Interviewer: The target is a MalT-like TPR region domain-containing protein from an unclassified Rhizobium, possibly just one domain of it. The binder is an antibody Fv, with its heavy chain (HC) and light chain (LC) each numbered sequentially.

Target sequence: MLAIASELAEAELWTLTALDYIAANGVSHGWTAMLHYNLGWTYYESGLYDQALICFRKDEKFQSVYGDSQTLKISRYAVVKTLRAMHNLNEAITLGRRVVEDAETAGDKAPFVCEELAECYATVGDYDMAAEFAARAYEVLSGNPVFVRDESERLAKLATLRRFIQPLDHCCLLPPAS

Starting Fv: VH: QVQLVQSGAEVKKPGASVKVSCKASGYNFTHYFMHWVRQAPGQGLEYMGWINRPLFIENYAQKFQGRVTMTRDTSISTVYMEVRRLRSDDTAVYYCATGPLSDDVWGQGTLVTVSS VL: DIVMTQSPSSLSASVGDRVTITCRASQNIGNDLHWYQHEPGKAPKLLIYAANRLHGGVTSRFSGSGSGTDFTLTISTLQPEDFATYYCLQNFNSIWTFGGGTKVDIK

The predicted pose of the binder on its target:
């Protein structure tokens, strides 16, 4: 567990020192991945998204070789979320779509990556795709009682986005007053 | 300071369920793993599994698969661990923990006693 | 699951003794091995992480060695506060396992 922004330098120093030690003294799969994951969130919470991304990509690389399906999902979500926070929307969409595609072959709906994709597409103005992925996320998350109780604002935003269509202010094909 | 505070001791009959709470404070609970460990009287430490909040994912040690459920309530920064179909050998002190990193924070433990 | 075999299960020692505890993993776990101290009525306390790295605030009387499958915890000069039970823990994969524990008692 790593401290918030006010303790960033201390958390960073101890974590990097541990990682350097592990690299020098042999392979440590669990500790290396956990340290990068935790430091990544510490950077993310501090708004240092480029440093967060470096950490989360190291965790993702580790999980793709040594992890299981659950730990890989967690790591890939963190990368997509950070890419969106950085406004690197093309990469976020590319990776997010790959994650959703891979998850579907295993019967997993990947609702949280769908949520990130909906936000990405809305930001770039592709409202049809935003609505599609928001609907996919909403279908799963609206049925999760913990999410409904705890994340009502996120759920409401998904409900809005899933109904989103081309902005009505462009309506060459629509009557002005009907 | 990071702190984990668990619910109080419980006495249950065989066949019942128990739900232990673990309230986190002093950090952003939502991004990190929470681990559960137990110790039966006269026995060693036994790892039960983990819960991860961002994706609502849980994973359990094989022994506990199908009987243990971990859930969360983010609005009060709390993780729950439930054991169903209790047996006398489920009598133990149950701990939540952040994991063996630089902080390694543990709850104070919750004694669950299963007796007929 | 990765099985951790810890020995001895118990030992008796005097203040000032050198104590050695071993842990063997059922497969190569690199240095994903950690040592905990557990006193009755308290939560477990991390002593050593990544096989031989001292956790912050832990006295240098404690040391760890080994990698792969064979690991050792050493207490160089046993003190009264060191009478406790010690556990190794592997986190090589996402489901962790503890060793069976070593109880260190007053001789």
């Amino acid at each position: 567990m790593l401290a918030i922004a006010s303790e960033l330098a201390e958390a960073e120093l101890w974590t990097l020192t541990a990682l350097d030690y592990i690299a020098a003294n042999g392979v440590s799969h669990g500790w290396t991945a956990m340290l990068h994951y935790n430091l990544g969130w510490t950077y993310y919470e501090s708004g240092l998204y480029d440093q967060a991304l470096i950490c989360f990509r190291k965790d993702e690389k580790f999980q793709s070789v040594y992890g299981d399906s659950q730990t890989l999902k967690i790591s890939r979500y963190a990368v997509v979320k950070t890419l969106r926070a950085m406004h690197n929307l093309n990469e976020a969409i590319t990776l997010g779509r790959r994650v959703v595609e891979d998850a579907e072959t295993a019967g997993d709906k990947a609702p949280f990556v769908c949520e990130e994709l909906a936000e990405c597409y809305a930001t770039v103005g592709d409202y049809d795709m935003a609505a599609e992925f928001a609907a996919r996320a909403y279908e799963v998350l609206s049925g999760n009682p913990v999410f409904v109780r705890d994340e009502s604002e996120r759920l409401a935003k998904l409900a809005t986005l899933r109904r989103f269509i081309q902005p009505l202010d462009h309506c060459c094909l629509l009557p002005p007053a009907s | 300071q990071v702190q984990l505070v668990q619910s109080g001791a419980e006495v249950k009959k065989p066949g019942a369920s128990v739900k232990v709470s673990c309230k986190a404070s002093g950090y952003n609970f939502t991004h990190y793993f929470m681990h559960w460990v137990r110790q039966a009287p006269g026995q060693g430490l036994e790892y039960m599994g983990w819960i991860n909040r961002p994706l609502f994912i849980e994973n359990y040690a094989q022994k506990f698969q199908g009987r243990v459920t971990m859930t969360r309530d983010t609005s009060i920064s709390t993780v729950y661990m439930e054991v169903r179909r209790l047996r006398s050998d489920d009598t133990a002190v149950y701990y939540c923990a952040t994991g063996p990193l630089s902080d390694d924070v543990w709850g104070q433990g919750t004694l669950v006693t299963v007796s007929s | 699951d990765i099985v951790m075999t810890q020995s001895p299960s118990s030992l008796s020692a005097s203040v000032g003794d050198r104590v050695t505890i071993t842990c063997r993993a059922s497969q190569n776990i690199g240095n994903d091995l950690h040592w905990y101290q557990h006193e009755p009525g308290k939560a477990p306390k991390l002593l050593i992480y990544a096989a031989n790295r001292l956790h912050g605030g832990v006295t240098s009387r404690f040391s760890g060695s080994g990698s792969g499958t064979d690991f050792t915890l050493t207490i160089s000069t046993l003190q009264p506060e060191d009478f406790a039970t010690y556990y190794c823990l592997q986190n090589f994969n996402s489901i962790w396992t503890f060793g069976g524990g070593t109880k260190v008692d007053i001789k």

What is the site like?

Designer: It is mostly helical. The HC meets target W31, Y37, I74 and F112, while the LC lies against W31 and the turn at S28 to G30. All structures and binding outcomes here are computed, not measured.

Interviewer: Take HC L55F/LC D32S. HC L55 rests against target K73, I74, Y77 and F112, and LC D32 hydrogen-bonds to S28 and the backbone of H29 and G30. What happens?

Designer: Predicted binding is much weaker, and no reliable pose emerges. Phenylalanine may crowd the site, or serine may fall short of the turn; the pair leaves that open.

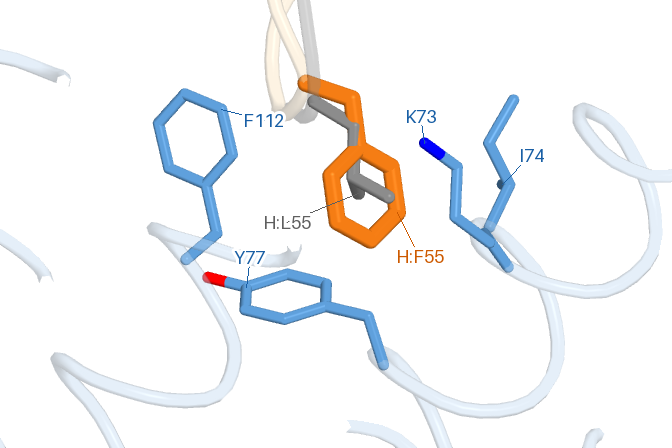
HC L55F with target K73, I74, Y77 and F112, showing the old side chain in gray, the new in orange and target residues in blue. Dashes in these pictures mark polar contacts in a single prediction; the description keeps to bonds found in a majority of the models.

Interviewer: What about HC L101M/LC D32M? The leucine touches target W31, M34 and L35, and the aspartate holds that turn.

Designer: This mutant is predicted to bind worse. HC M101 keeps W31 and M34 and makes a backbone hydrogen bond to N38. LC M32 touches G30 and W31 but loses the aspartate's hydrogen bonds, a plausible cost, though neither replacement is isolated.

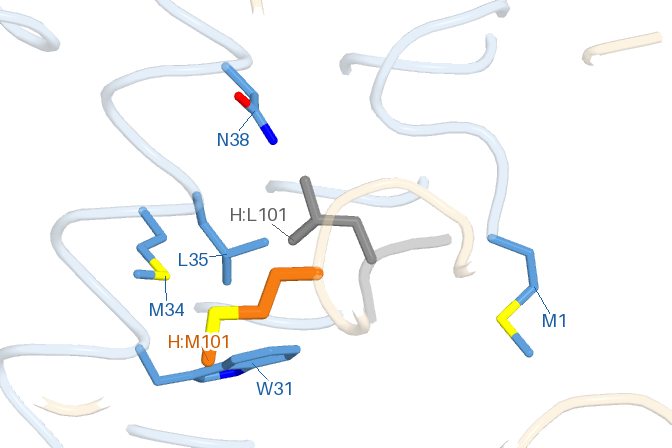
HC L101M with target M1, W31, M34, L35 and N38.

Interviewer: HC S102 only grazes target M1 and L2. How does S102I fare?

Designer: Predicted binding is essentially unchanged, so we keep the starting design. Isoleucine finds no lasting partner, and its hydrophobic bulk probably goes unused.

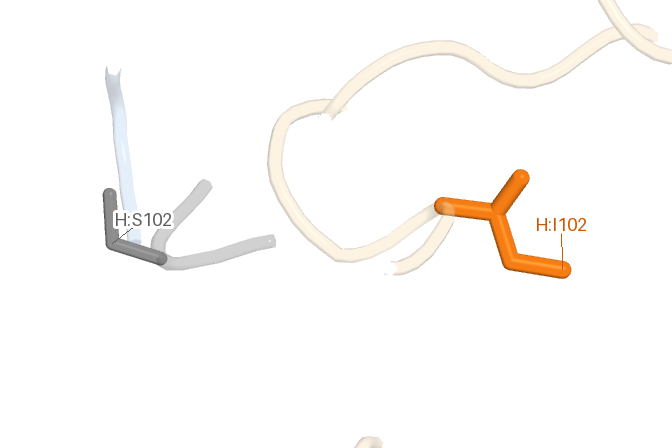
HC S102I, with the old binder laid onto the new pose and no target residue near enough to draw.

Interviewer: And HC P100G, where the CDR-H3 proline lies against target W31?

Designer: Predicted affinity is higher, making this the best design so far. Glycine only brushes L2, M34 and N38, but HC S102 now meets W31 and HC Y32 hydrogen-bonds to T42. Removing the rigid ring may let the loop settle more comfortably.

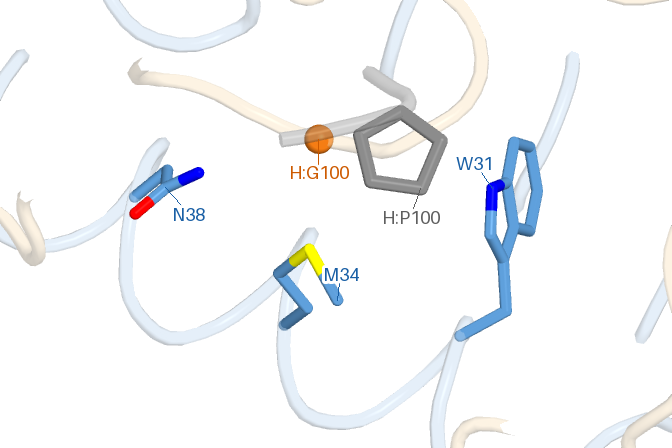
HC P100G with target W31, M34 and N38.

Interviewer: HC N52 hydrogen-bonds to target Y37 and touches I74. What does N52H do?

Designer: Predicted binding is improved, and we carry it forward. Histidine keeps both contacts. Nearby, HC F56 gains target N144 and HC I57 gains K73, although HC N28 and H31 lose their hydrogen bonds to E45. The ring may fill the space better while still offering a polar nitrogen.

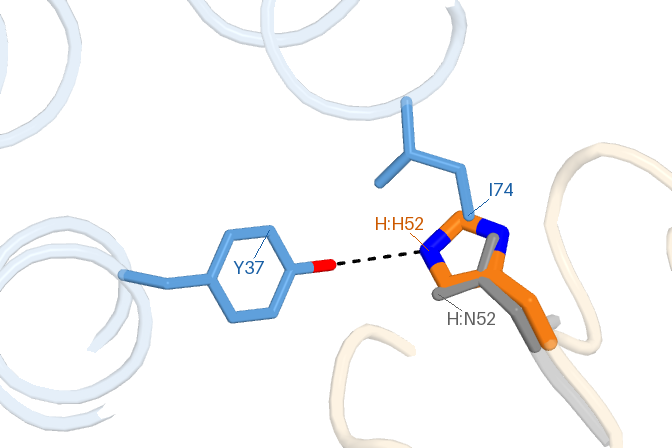
HC N52H with target Y37 and I74.

Interviewer: Next is HC W50I/P54D. The tryptophan covers target Q70 and I74, while the proline hardly reaches F112.

Designer: The mutant is predicted to bind far worse. Isoleucine makes no stable contact, aspartate stays marginal, and HC F33 and H52 both lose I74. Removing the large ring may loosen that cluster, but replacing the proline could also reshape CDR-H2.

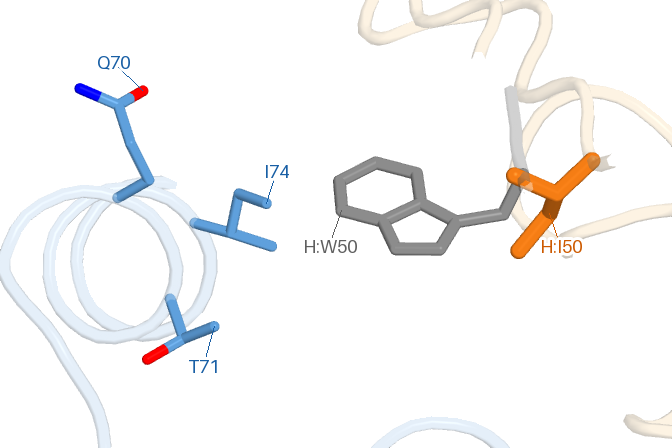
HC W50I with target Q70, T71 and I74.

Interviewer: LC N52 hydrogen-bonds to target Y21. What comes of N52I?

Designer: Predicted affinity stays about level, and the asparagine remains. Isoleucine leans on Y21 instead, apparently trading a polar contact for a comparable nonpolar one.

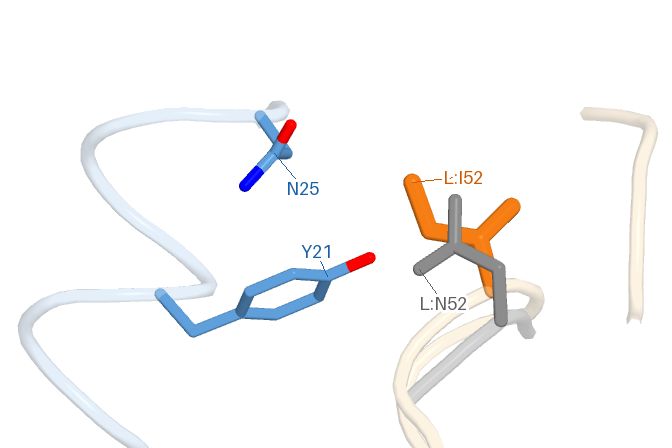
LC N52I with target Y21 and N25.

Interviewer: How about HC E58P? The glutamate has just a glancing contact with target Q70.

Designer: Predicted binding is sharply reduced. Proline has no consistent target contact, and neighboring HC I57 loses K73. Those changes hardly explain the size of the drop; proline may distort the backbone supporting CDR-H2.

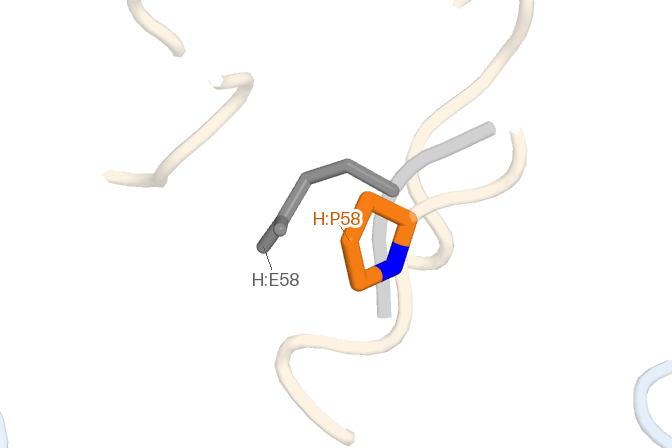
HC E58P, with no target residue near enough to draw.

Interviewer: Consider HC Y27F/LC D32W. The tyrosine touches target I4, and the aspartate now hydrogen-bonds to S28 and the backbone of H29, G30 and W31.

Designer: Predicted binding is far weaker, with no trustworthy pose to inspect. Tryptophan is bulky and cannot accept hydrogen bonds as a carboxylate does. I suspect that replacement, although the lost tyrosine hydroxyl could contribute.

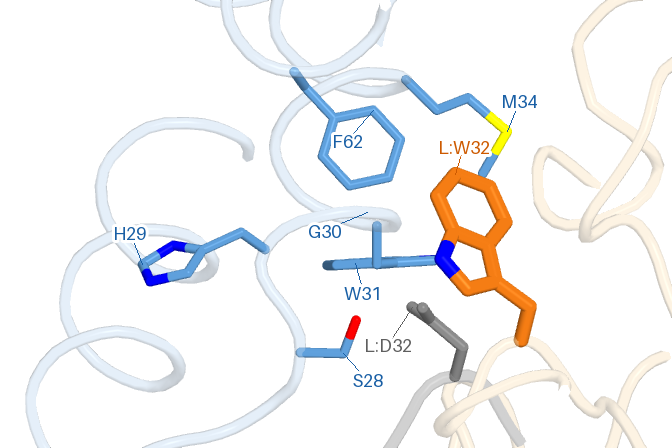
LC D32W with target S28, H29, G30, W31, M34 and F62.

Interviewer: In HC L101I/D103L, the original leucine contacts target W31 and M34, and the aspartate touches M1 and L2, hydrogen-bonding to the M1 backbone. The result?

Designer: Predicted affinity is lower. HC I101 meets L2, W31 and L35, while HC L103 has no persistent partner. LC D32 also loses its hydrogen bond to H29. Either replacement might shift CDR-H3 and disturb the adjoining LC contacts.

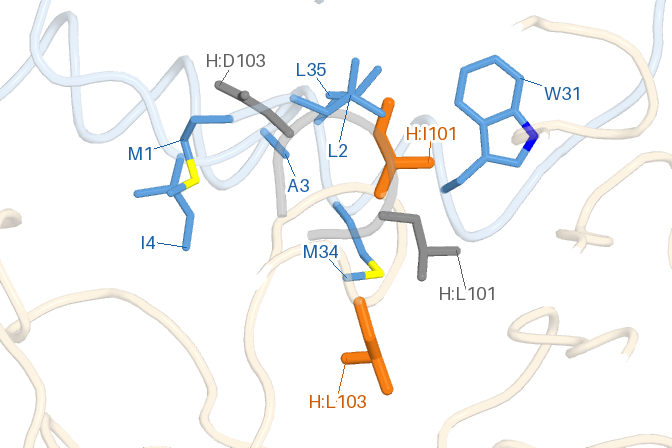
HC L101I/D103L with target M1, L2, A3, I4, W31, M34 and L35.

Interviewer: HC Y32 touches target I4 and N38, with hydrogen bonds to T42 and the N38 backbone. What about Y32R?

Designer: Predicted binding holds roughly steady, so tyrosine stays. Arginine merely skims N38, while HC N28 regains its hydrogen bond to E45. That may compensate, or the tyrosine's contacts may be worth less than they appear.

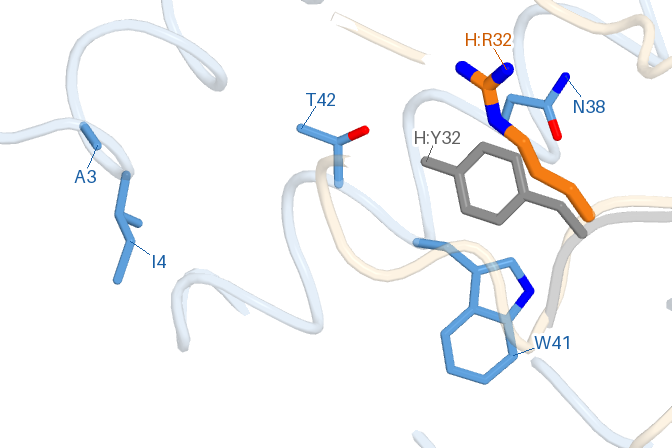
HC Y32R with target A3, I4, N38, W41 and T42.

Interviewer: And LC N31S? The asparagine hydrogen-bonds to both the side chain and backbone of target S28.

Designer: There is no clear change in predicted affinity, and we leave it out. Serine touches V27 instead. The asparagine's bonds seem dispensable, perhaps because LC D32 still holds the turn.

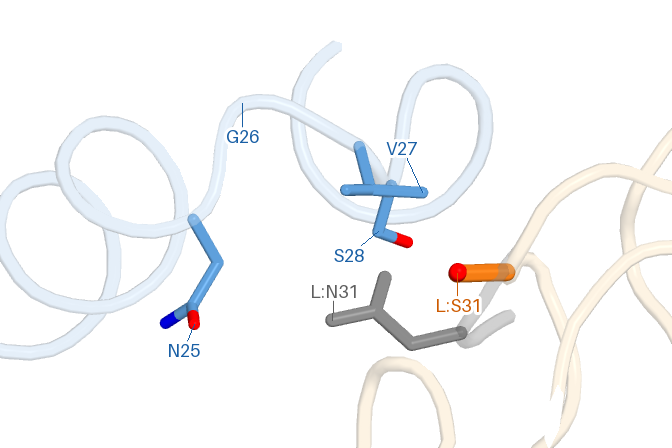
LC N31S with target N25, G26, V27 and S28.

Interviewer: HC I57 nestles against target Q70, K73 and I74. How does I57A compare?

Designer: It is predicted to bind much worse. Alanine scarcely reaches Q70 and I74, and HC R72 loses its backbone hydrogen bond to R149. This lone replacement suggests that the position needs enough nonpolar bulk to sit against the helix.

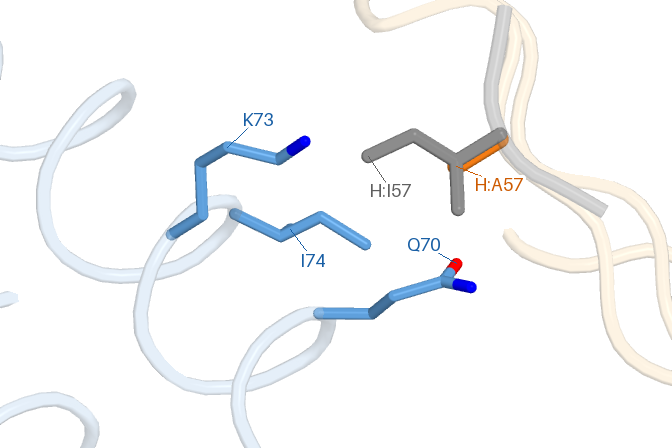
HC I57A with target Q70, K73 and I74.

Interviewer: Take HC Y32P/LC Y49L. The HC tyrosine contacts target I4, N38 and T42, and the LC tyrosine contacts A18 and W31.

Designer: Predicted binding is weaker. Proline touches Y37, leucine keeps only W31, and HC H31 loses W41 and its backbone hydrogen bond to Y37. Since arginine is tolerated at HC 32, proline's backbone constraint or the smaller LC side chain is a likelier cause than the missing HC ring.

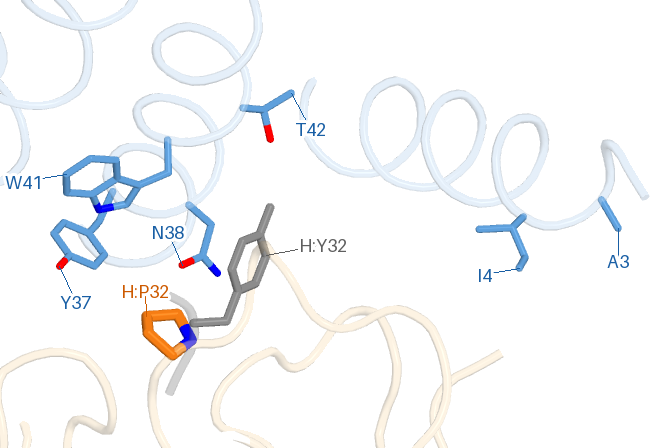
HC Y32P with target A3, I4, Y37, N38, W41 and T42.

Interviewer: What of HC F33Y/LC N91T? The phenylalanine lies against target Y37 and I74, and the asparagine against G30.

Designer: Predicted binding is stronger, so both are kept. Tyrosine retains the same partners, and threonine lightly touches G30 and W31. LC A50 gains W31 and LC W96 gains M34, hinting at a closer fit. But those contacts also appear in mutants predicted to bind worse, so the cause is uncertain, and neither replacement can take the credit alone.

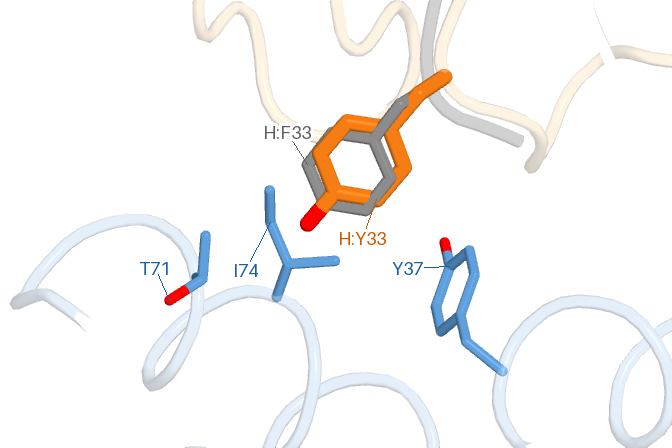
HC F33Y with target Y37, T71 and I74.

Interviewer: That is the last mutant. Which design is best overall?

Designer: The one carrying HC F33Y/N52H/P100G and LC N91T. Its predicted affinity is far higher than the starting design's, and its modelled interface is confident.

Final Fv: VH: QVQLVQSGAEVKKPGASVKVSCKASGYNFTHYYMHWVRQAPGQGLEYMGWIHRPLFIENYAQKFQGRVTMTRDTSISTVYMEVRRLRSDDTAVYYCATGGLSDDVWGQGTLVTVSS VL: DIVMTQSPSSLSASVGDRVTITCRASQNIGNDLHWYQHEPGKAPKLLIYAANRLHGGVTSRFSGSGSGTDFTLTISTLQPEDFATYYCLQTFNSIWTFGGGTKVDIK

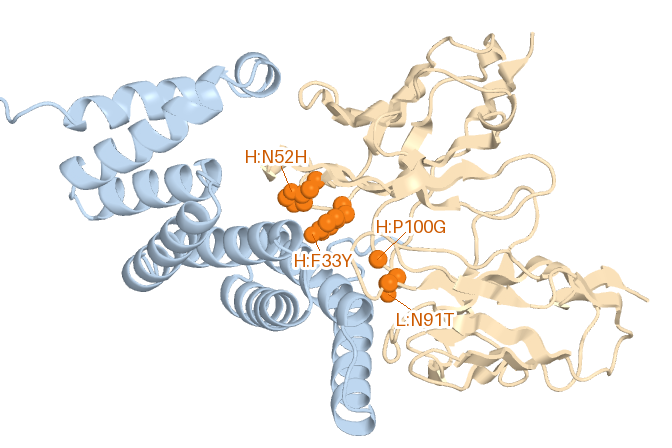
The whole final complex, with the target pale blue, the binder pale orange and side chains that differ from the start as orange spheres.

Interviewer: What does this target want from a binder?

Designer: The predictions favor a close fit around target Y37 and I74: a bulky nonpolar residue at HC 57, a hydrogen-bonding histidine at HC 52, and probably aromatics at HC 33 and 50. Hydrophobic HC L55 and F56 extend that patch to F112 and V146. Around target W31 and M34, they favor glycine at HC 100, with leucine retained at HC 101. Aspartate at LC 32 appears to suit the S28 to W31 turn, though every mutant removing it carries a second replacement.

There is some latitude at HC 32 and 102 and LC 31 and 52, without predicted gain. The predictions argue against shrinking HC I57 or putting proline at HC 58 and, less certainly, against giving up HC W50 or LC D32.